# Mutating a minibinder against a Bacteroidota IPT/TIG protein

The surface covered by this binder combined strands and loops of an IPT/TIG domain-containing protein from Bacteroidota. It offered a hydrophobic patch, several acidic side chains and a tryptophan at the very end of the chain.

Target sequence, possibly one domain of the protein: MKKTLLLALAGIVFSCSKNDTPAPNPDPGVPGNPVTLRISSVSPEIGDPSATITITGTGFNLNAAANEVKAGNYTAAVKTASATTLVVTLPADMEGGLYDIIVKANNKVATSEDAFLCMRW

Starting minibinder, 90 residues: RLYLLILIFKLAMKKSNYKDEALKILREYMRESFESGDYDIEDLKFFKEIFKEFLKNSDGEKKEIYKKRIKRLDDFERLIKRKIEREKNQ

The binder's second and fourth helices lay across target Ile46, Leu98, Leu117 and Met119, while side chains from helices 2, 3 and 4 gathered around target Trp121. Binder arginines paired with the target's Glu45, Asp48 and Asp114.

All complexes described here were modeled, and every binding outcome was predicted from them rather than measured. Each round mutated the best design so far, called the template, which was replaced only when a variant was predicted to bind better.

## Round 1: L23Y

Binder Leu23, in helix 2, rested against target Trp121 and hydrogen-bonded to it through its own backbone. L23Y against the template was a tie in predicted binding, so leucine stayed.

Tyr23 still touched Trp121 and now bonded to that residue's backbone. The binder shifted, drawing its Leu26, Arg27 and Met30 off the tryptophan, while its Lys68 reached it and its Arg82 formed a salt bridge with target Glu113. Gains and losses may have canceled.

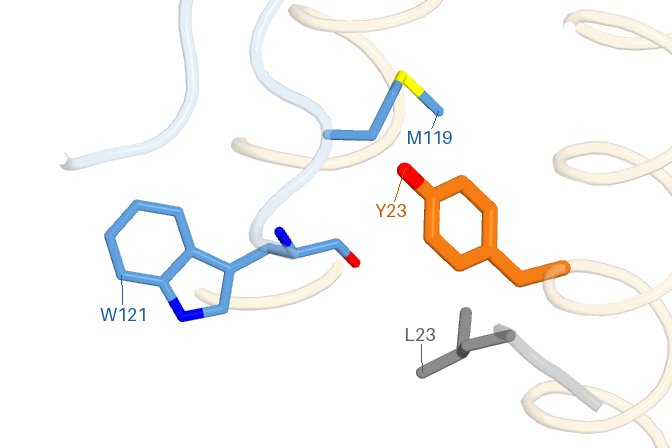
L23Y beside target Met119 and Trp121, with the old side chain in gray, the new one in orange and target residues in blue. The close-ups each come from a single predicted structure, whose polar contacts are dashed; the text goes by what most predictions agree on, which may be fewer bonds.

## Round 2: R31A

Binder Arg31, in helix 2, donated a hydrogen bond to the backbone of target Ile46. In this binder, R31A boosted predicted binding, and the variant became the template.

Ala31 made no lasting contact with the target, and binder Arg27 lost its hydrogen bond to the backbone of target Met119, so the contacts did not explain the gain. Possibly holding a long, charged side chain there cost more than its bond repaid, whereas alanine is small and sits comfortably in helices.

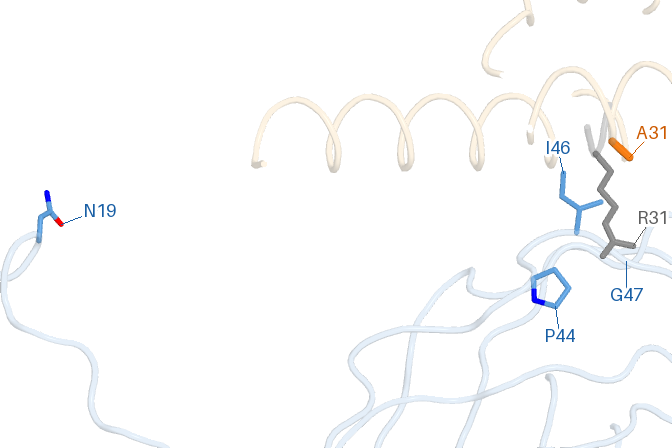
R31A with target Pro44, Ile46 and Gly47.

## Round 3: L23Y

L23Y was tried on the new template, where binder Leu23 still touched target Trp121 and bonded to it through the leucine backbone. With this mutation, predicted binding weakened, and it was dropped.

Tyr23 lay against Trp121 without a hydrogen bond, and binder Leu26, Met30 and Phe51 lost hold of the tryptophan. The larger ring probably crowded out its neighbors, this time with no new bond in return.

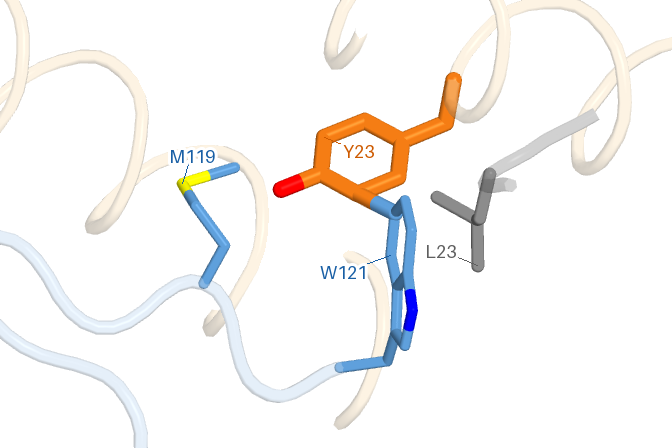
L23Y near target Met119 and Trp121.

## Round 4: K71E, E77M and E85A

Binder Lys71, Glu77 and Glu85 all lay in helix 4, and none consistently touched the target. K71E, E77M and E85A together against the template gave the predicted advantage to the variant, which became the template and carried R31A along.

The new side chains also stayed clear of the target, but the binder shifted. Its Arg69 gained a hydrogen bond to the backbone of target Trp121, while its Leu23 backbone lost the bond to that residue. Altered charge or helix stability may have reseated the binder, though no single mutation could be credited.

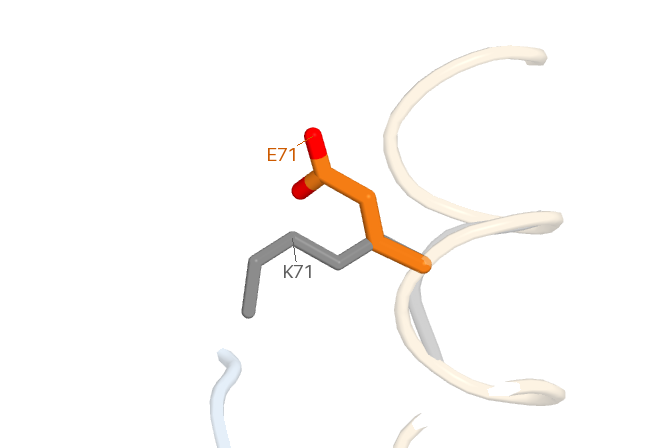
K71E, with the old binder overlaid on the new pose and no target residue close enough to draw.

## Round 5: E87A

Binder Glu87, late in helix 4, had no regular partner on the target. In this binder, E87A did not appreciably alter predicted binding and was not kept.

Ala87 had no partner either. Binder Arg86 gave up its salt bridge with target Glu45 and replaced binder Arg82 in bonding to the backbone of target Glu113, while binder Leu79 reached target Leu98. The exchange appeared roughly even.

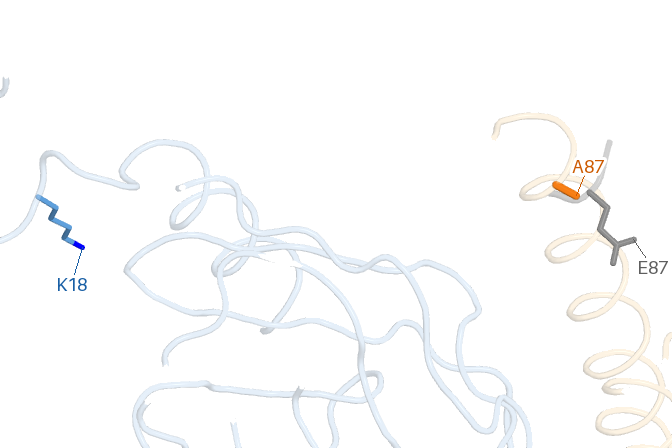
E87A with target Lys18.

## Round 6: M30L

Binder Met30, in helix 2, lay against both Met119 and Trp121 of the target. With M30L, modeled binding weakened, so methionine remained.

Leu30 touched only Trp121, in a shifted pose that brought binder Arg72 against target Gly97. Leucine is also hydrophobic, but it is shorter and branched, and it probably could not span the site as the flexible methionine had.

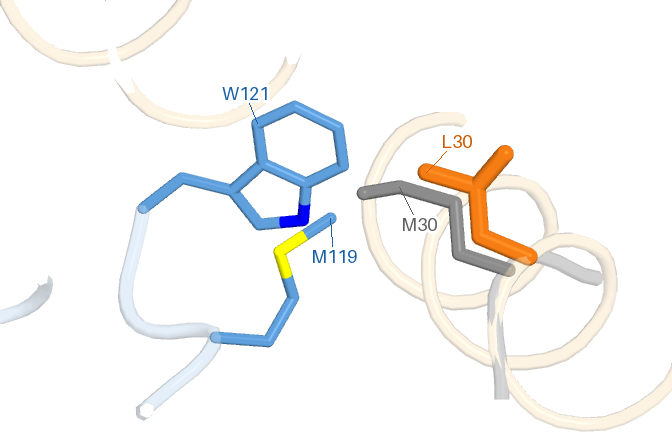
M30L near target Met119 and Trp121, with the old binder overlaid on the new pose.

## Round 7: R27Y

Binder Arg27, in helix 2, formed a salt bridge with target Asp48 and leaned on Met119 and Trp121. R27Y against the template gave a large predicted advantage to the template.

Tyr27 kept the hydrophobic contacts but lost the salt bridge. The pose shifted, and binder Leu26, Met30 and Phe51 came away from Trp121. Arginine likely suited this spot because its slender stem could fit among nonpolar groups while its charged tip met the aspartate.

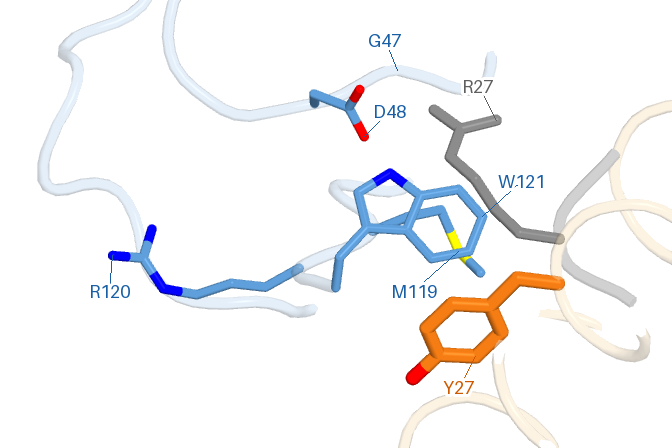
R27Y among target Asp48, Met119, Arg120 and Trp121.

## Round 8: L23Y

L23Y returned on a template whose Leu23 touched target Trp121 without a hydrogen bond. In this binder, the mutation reduced predicted binding and was discarded.

Tyr23 met Trp121, and a shift brought binder Ile65 and Lys68 onto it too, with binder Asp75 reaching target Gly97. Yet binder Leu26, Met30 and Phe51 again left the tryptophan. As in round 3, tyrosine seemed to disrupt the pocket without a compensating hydrogen bond.

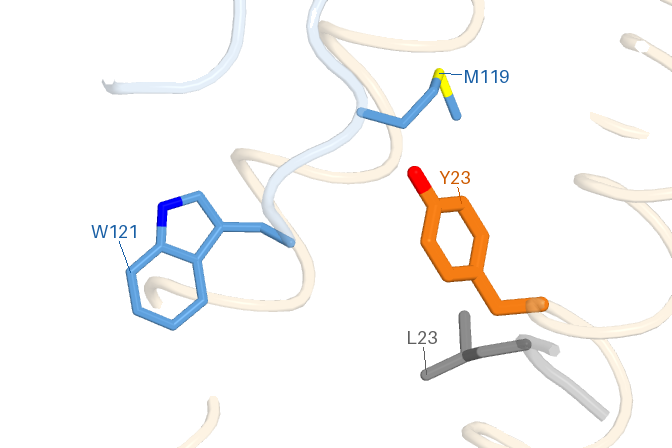
L23Y alongside target Met119 and Trp121.

## Round 9: N17W

Binder Asn17, in helix 2, made no persistent contact with the target. With N17W, computed binding weakened, and the template stood.

Trp17 found nothing to hold on the target, and the unchanged contacts offered no explanation. A bulky aromatic group may have been awkward for the binder's own structure here.

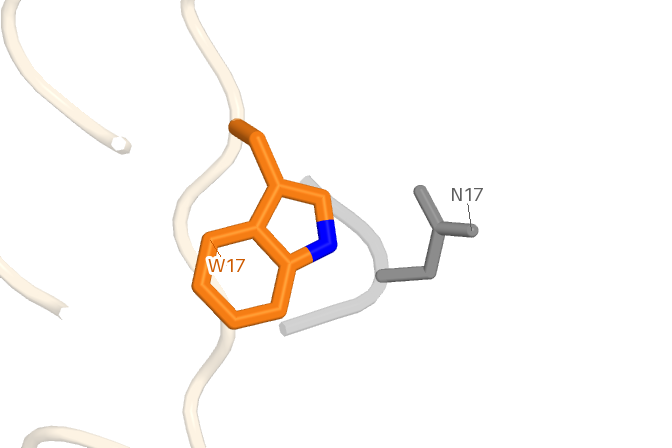
N17W, with the old binder superimposed on the new pose and no target residue near enough to show.

## Round 10: D75E

Binder Asp75, in helix 4, sat against the target's strand residues Leu98 and Leu117. Between D75E and the template, the predicted advantage went to the template.

Glu75 kept those partners and added target Gly97, but the binder moved. Its Leu79 reached target Leu98, while its Arg78 left that residue and its Leu23 left target Trp121. Since the charge was the same, the extra length probably disturbed a close fit against the strands.

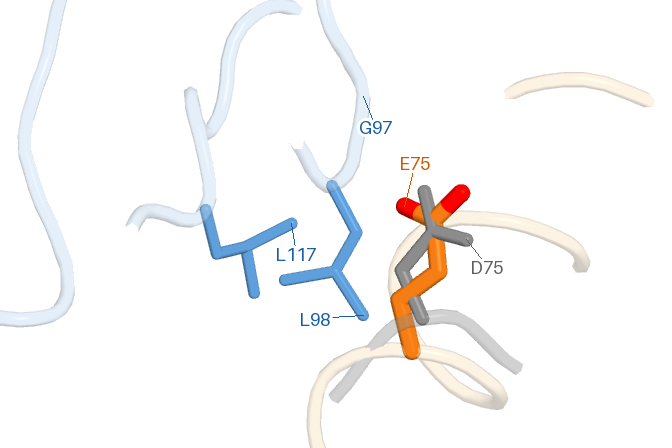
D75E facing target Gly97, Leu98 and Leu117.

## Round 11: Q90M

Gln90, the binder's terminal loop residue, had no stable contact with the target. In this binder, Q90M left predicted binding about the same, and glutamine was retained.

The pose shifted, but Met90 did not engage the target. A loose chain end presumably gave the added hydrophobic group little to do.

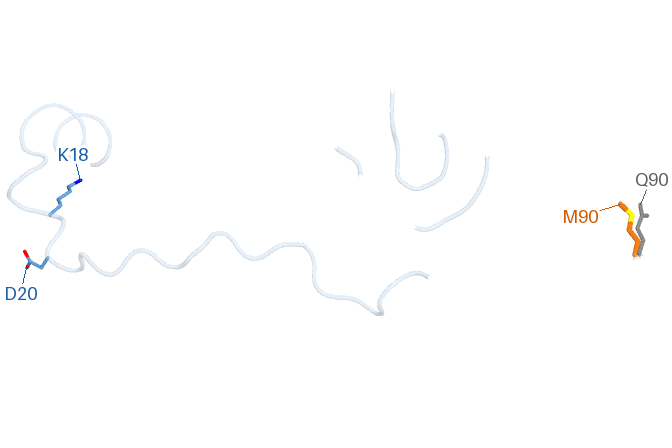
Q90M with target Lys18 and Asp20.

## Round 12: R27Y, M30L and L79M

Binder Arg27 paired with target Asp48 and, like binder Met30, touched target Met119 and Trp121. Binder Leu79, in helix 4, covered target Ile46 and Leu117. With R27Y, M30L and L79M, predicted binding weakened sharply, and none was kept.

Tyr27 still touched Met119 and Trp121 but offered Asp48 only a hydrogen bond, and Leu30 merely grazed Met119. Met79 left Ile46 and contacted target Glu45, Leu98 and Leu117. In the shifted pose, binder Arg82 gained a salt bridge with target Asp114, and binder Arg69 lost its bond to Trp121. R27Y and M30L had each been unfavorable alone and could account for the drop, leaving the effect of L79M unknown.

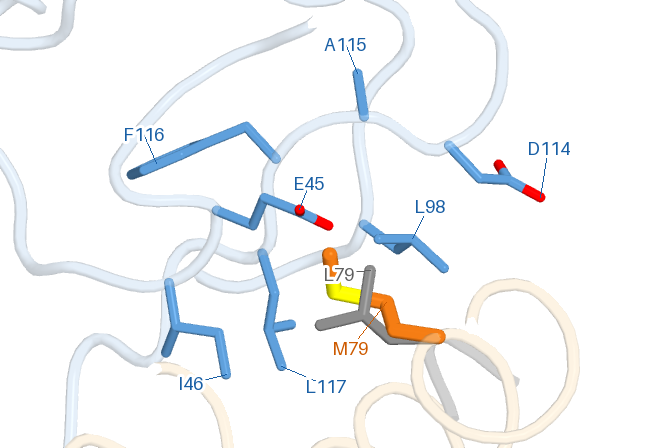
L79M among target Glu45, Ile46, Leu98 and Leu117.

## Round 13: F76M

Binder Phe76, in helix 4, pressed against target Ile46 and Leu117. F76M against the template left the template far ahead in predicted binding.

The variant could not be placed reliably on the target, so its contacts were unknown. The broad, rigid ring may have supplied a hydrophobic surface that a thin, flexible methionine could not replace.

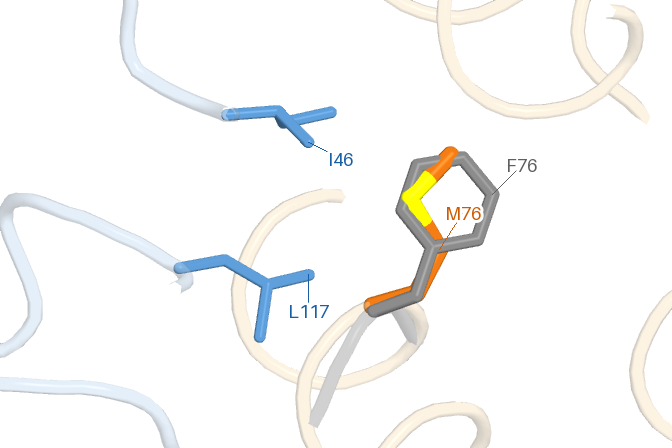
F76M near target Ile46 and Leu117, with the variant overlaid on the earlier design's pose.

## Round 14: F47L

Binder Phe47, in helix 3, had no sustained contact with the target. In this binder, F47L reduced modeled binding and was set aside.

Leu47 likewise stayed out of the interface, and the contacts gave no reason for the loss. The phenylalanine may have helped brace the binder's helices against one another.

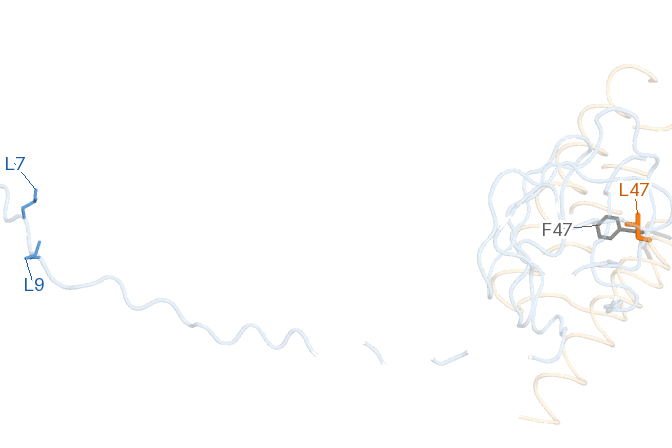
F47L with target Leu7 and Leu9.

## Round 15: L2F, R27V and Q90N

Binder Leu2 and Gln90 lay in the end loops without steady target partners, whereas Arg27 engaged target Asp48, Met119 and Trp121. With L2F, R27V and Q90N, predicted binding weakened greatly, so the template was unchanged.

No trustworthy arrangement of the complex emerged. Valine has neither the reach nor the charge to pair with Asp48, making R27V a plausible cause in light of round 7, but the mutations were not tested separately.

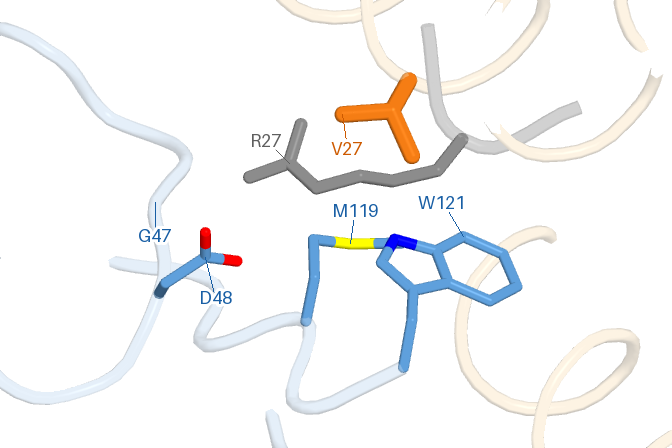
R27V near target Gly47, Asp48, Met119 and Trp121.

## Round 16: E21D

Binder Glu21, in helix 2, did not regularly meet the target. E21D against the template came out as a predicted tie, and glutamate stayed.

Asp21 made no lasting contact either. Shortening a side chain outside the interface while keeping its charge apparently mattered little.

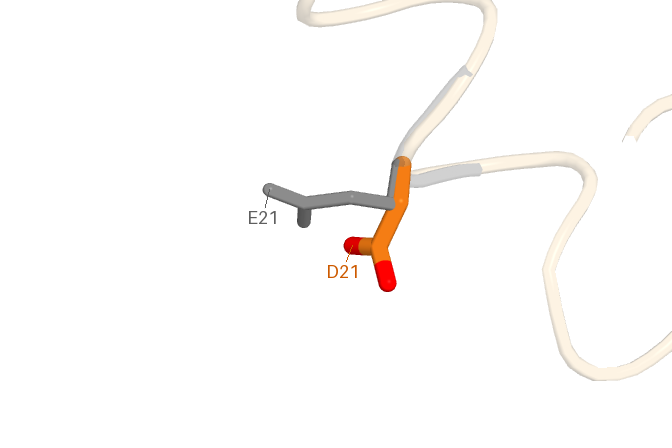
E21D, with the old binder overlaid on the new pose and no target residue within drawing range.

## Round 17: M13V

Binder Met13, in helix 1, had no consistent target partner. In this binder, M13V greatly reduced predicted binding and was rejected.

Val13 also lacked a partner, and the contacts did not account for the result. Valine is smaller, branches next to the backbone and is less suited to helices, so it may have undermined the fold behind the binding face.

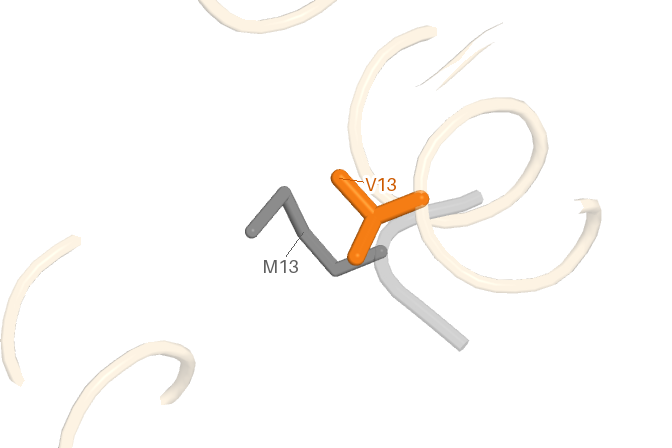
M13V, with no target residue close enough to appear.

## Round 18: A22L

Binder Ala22 sat beside Leu23 in helix 2, with no firm target contact of its own. With A22L, computed binding weakened markedly, and alanine was kept.

Leu22 did not engage the target, but the binder shifted. Its Phe51 left target Trp121, its Arg69 lost the bond to that residue's backbone, and its Arg72 left target Met119. The added bulk may have pushed apart the helices surrounding the tryptophan.

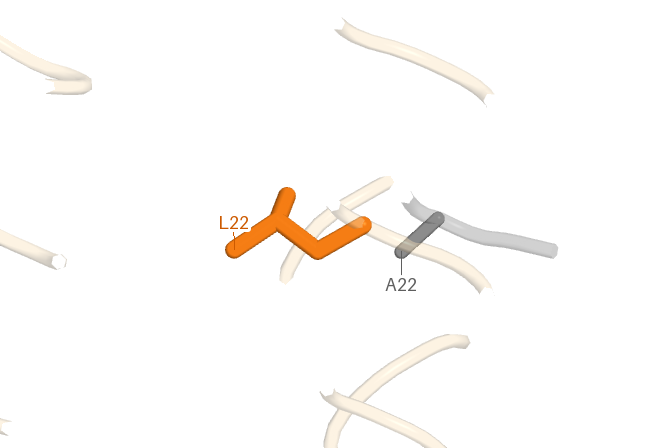
A22L, with the old binder superimposed on the new pose and no target residue near enough to draw.

## The resulting design and what the target favored

The best design came from round 4 and carried R31A, K71E, E77M and E85A. It was predicted to bind far better than the starting design, and its interface was modeled with confidence.

Final sequence: RLYLLILIFKLAMKKSNYKDEALKILREYMAESFESGDYDIEDLKFFKEIFKEFLKNSDGEKKEIYKKRIERLDDFMRLIKRKIAREKNQ

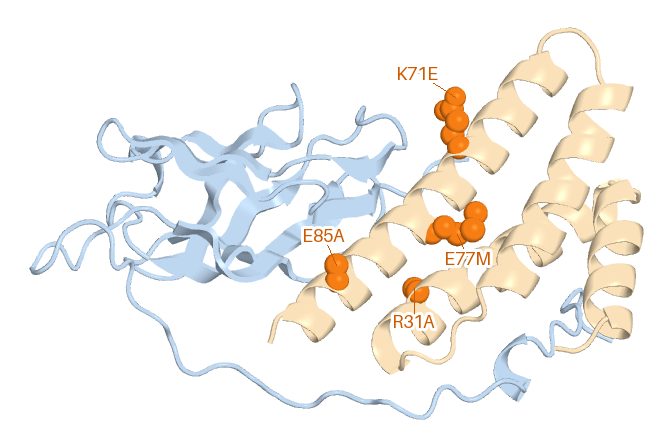
The whole final complex, with the target in pale blue, the binder in pale orange and side chains that differ from the start as orange spheres.

The predictions favored a close-fitting pocket for target Trp121, lined by binder Leu23, Leu26, Met30, Phe51 and Leu73, with binder Arg69 bonding to the tryptophan's backbone. Leucine matched or beat tyrosine at position 23, and methionine beat leucine at 30. Position 27 did best with arginine, which combined nonpolar contact with a salt bridge to target Asp48.

Along helix 4, they favored an aromatic ring at 76 over target Ile46 and Leu117, and the shorter aspartate at 75 against the strands. Binder Phe34 and Leu79 extended the hydrophobic cover, and binder Lys68 and Arg86 paired with target Glu95 and Glu45, though none of these was mutated alone.

The predicted gains came from new side chains that made no lasting target contact, including a small alanine at 31. Positions outside the interface were not all free to vary, however, and the models preferred binder Met13, Asn17, Ala22 and Phe47 to the replacements tried. Above all, the predictions favored avoiding extra bulk around the tryptophan pocket, loss of the arginine facing Asp48, and smaller side chains in place of Phe76 or the hydrophobic residues that probably supported the helices.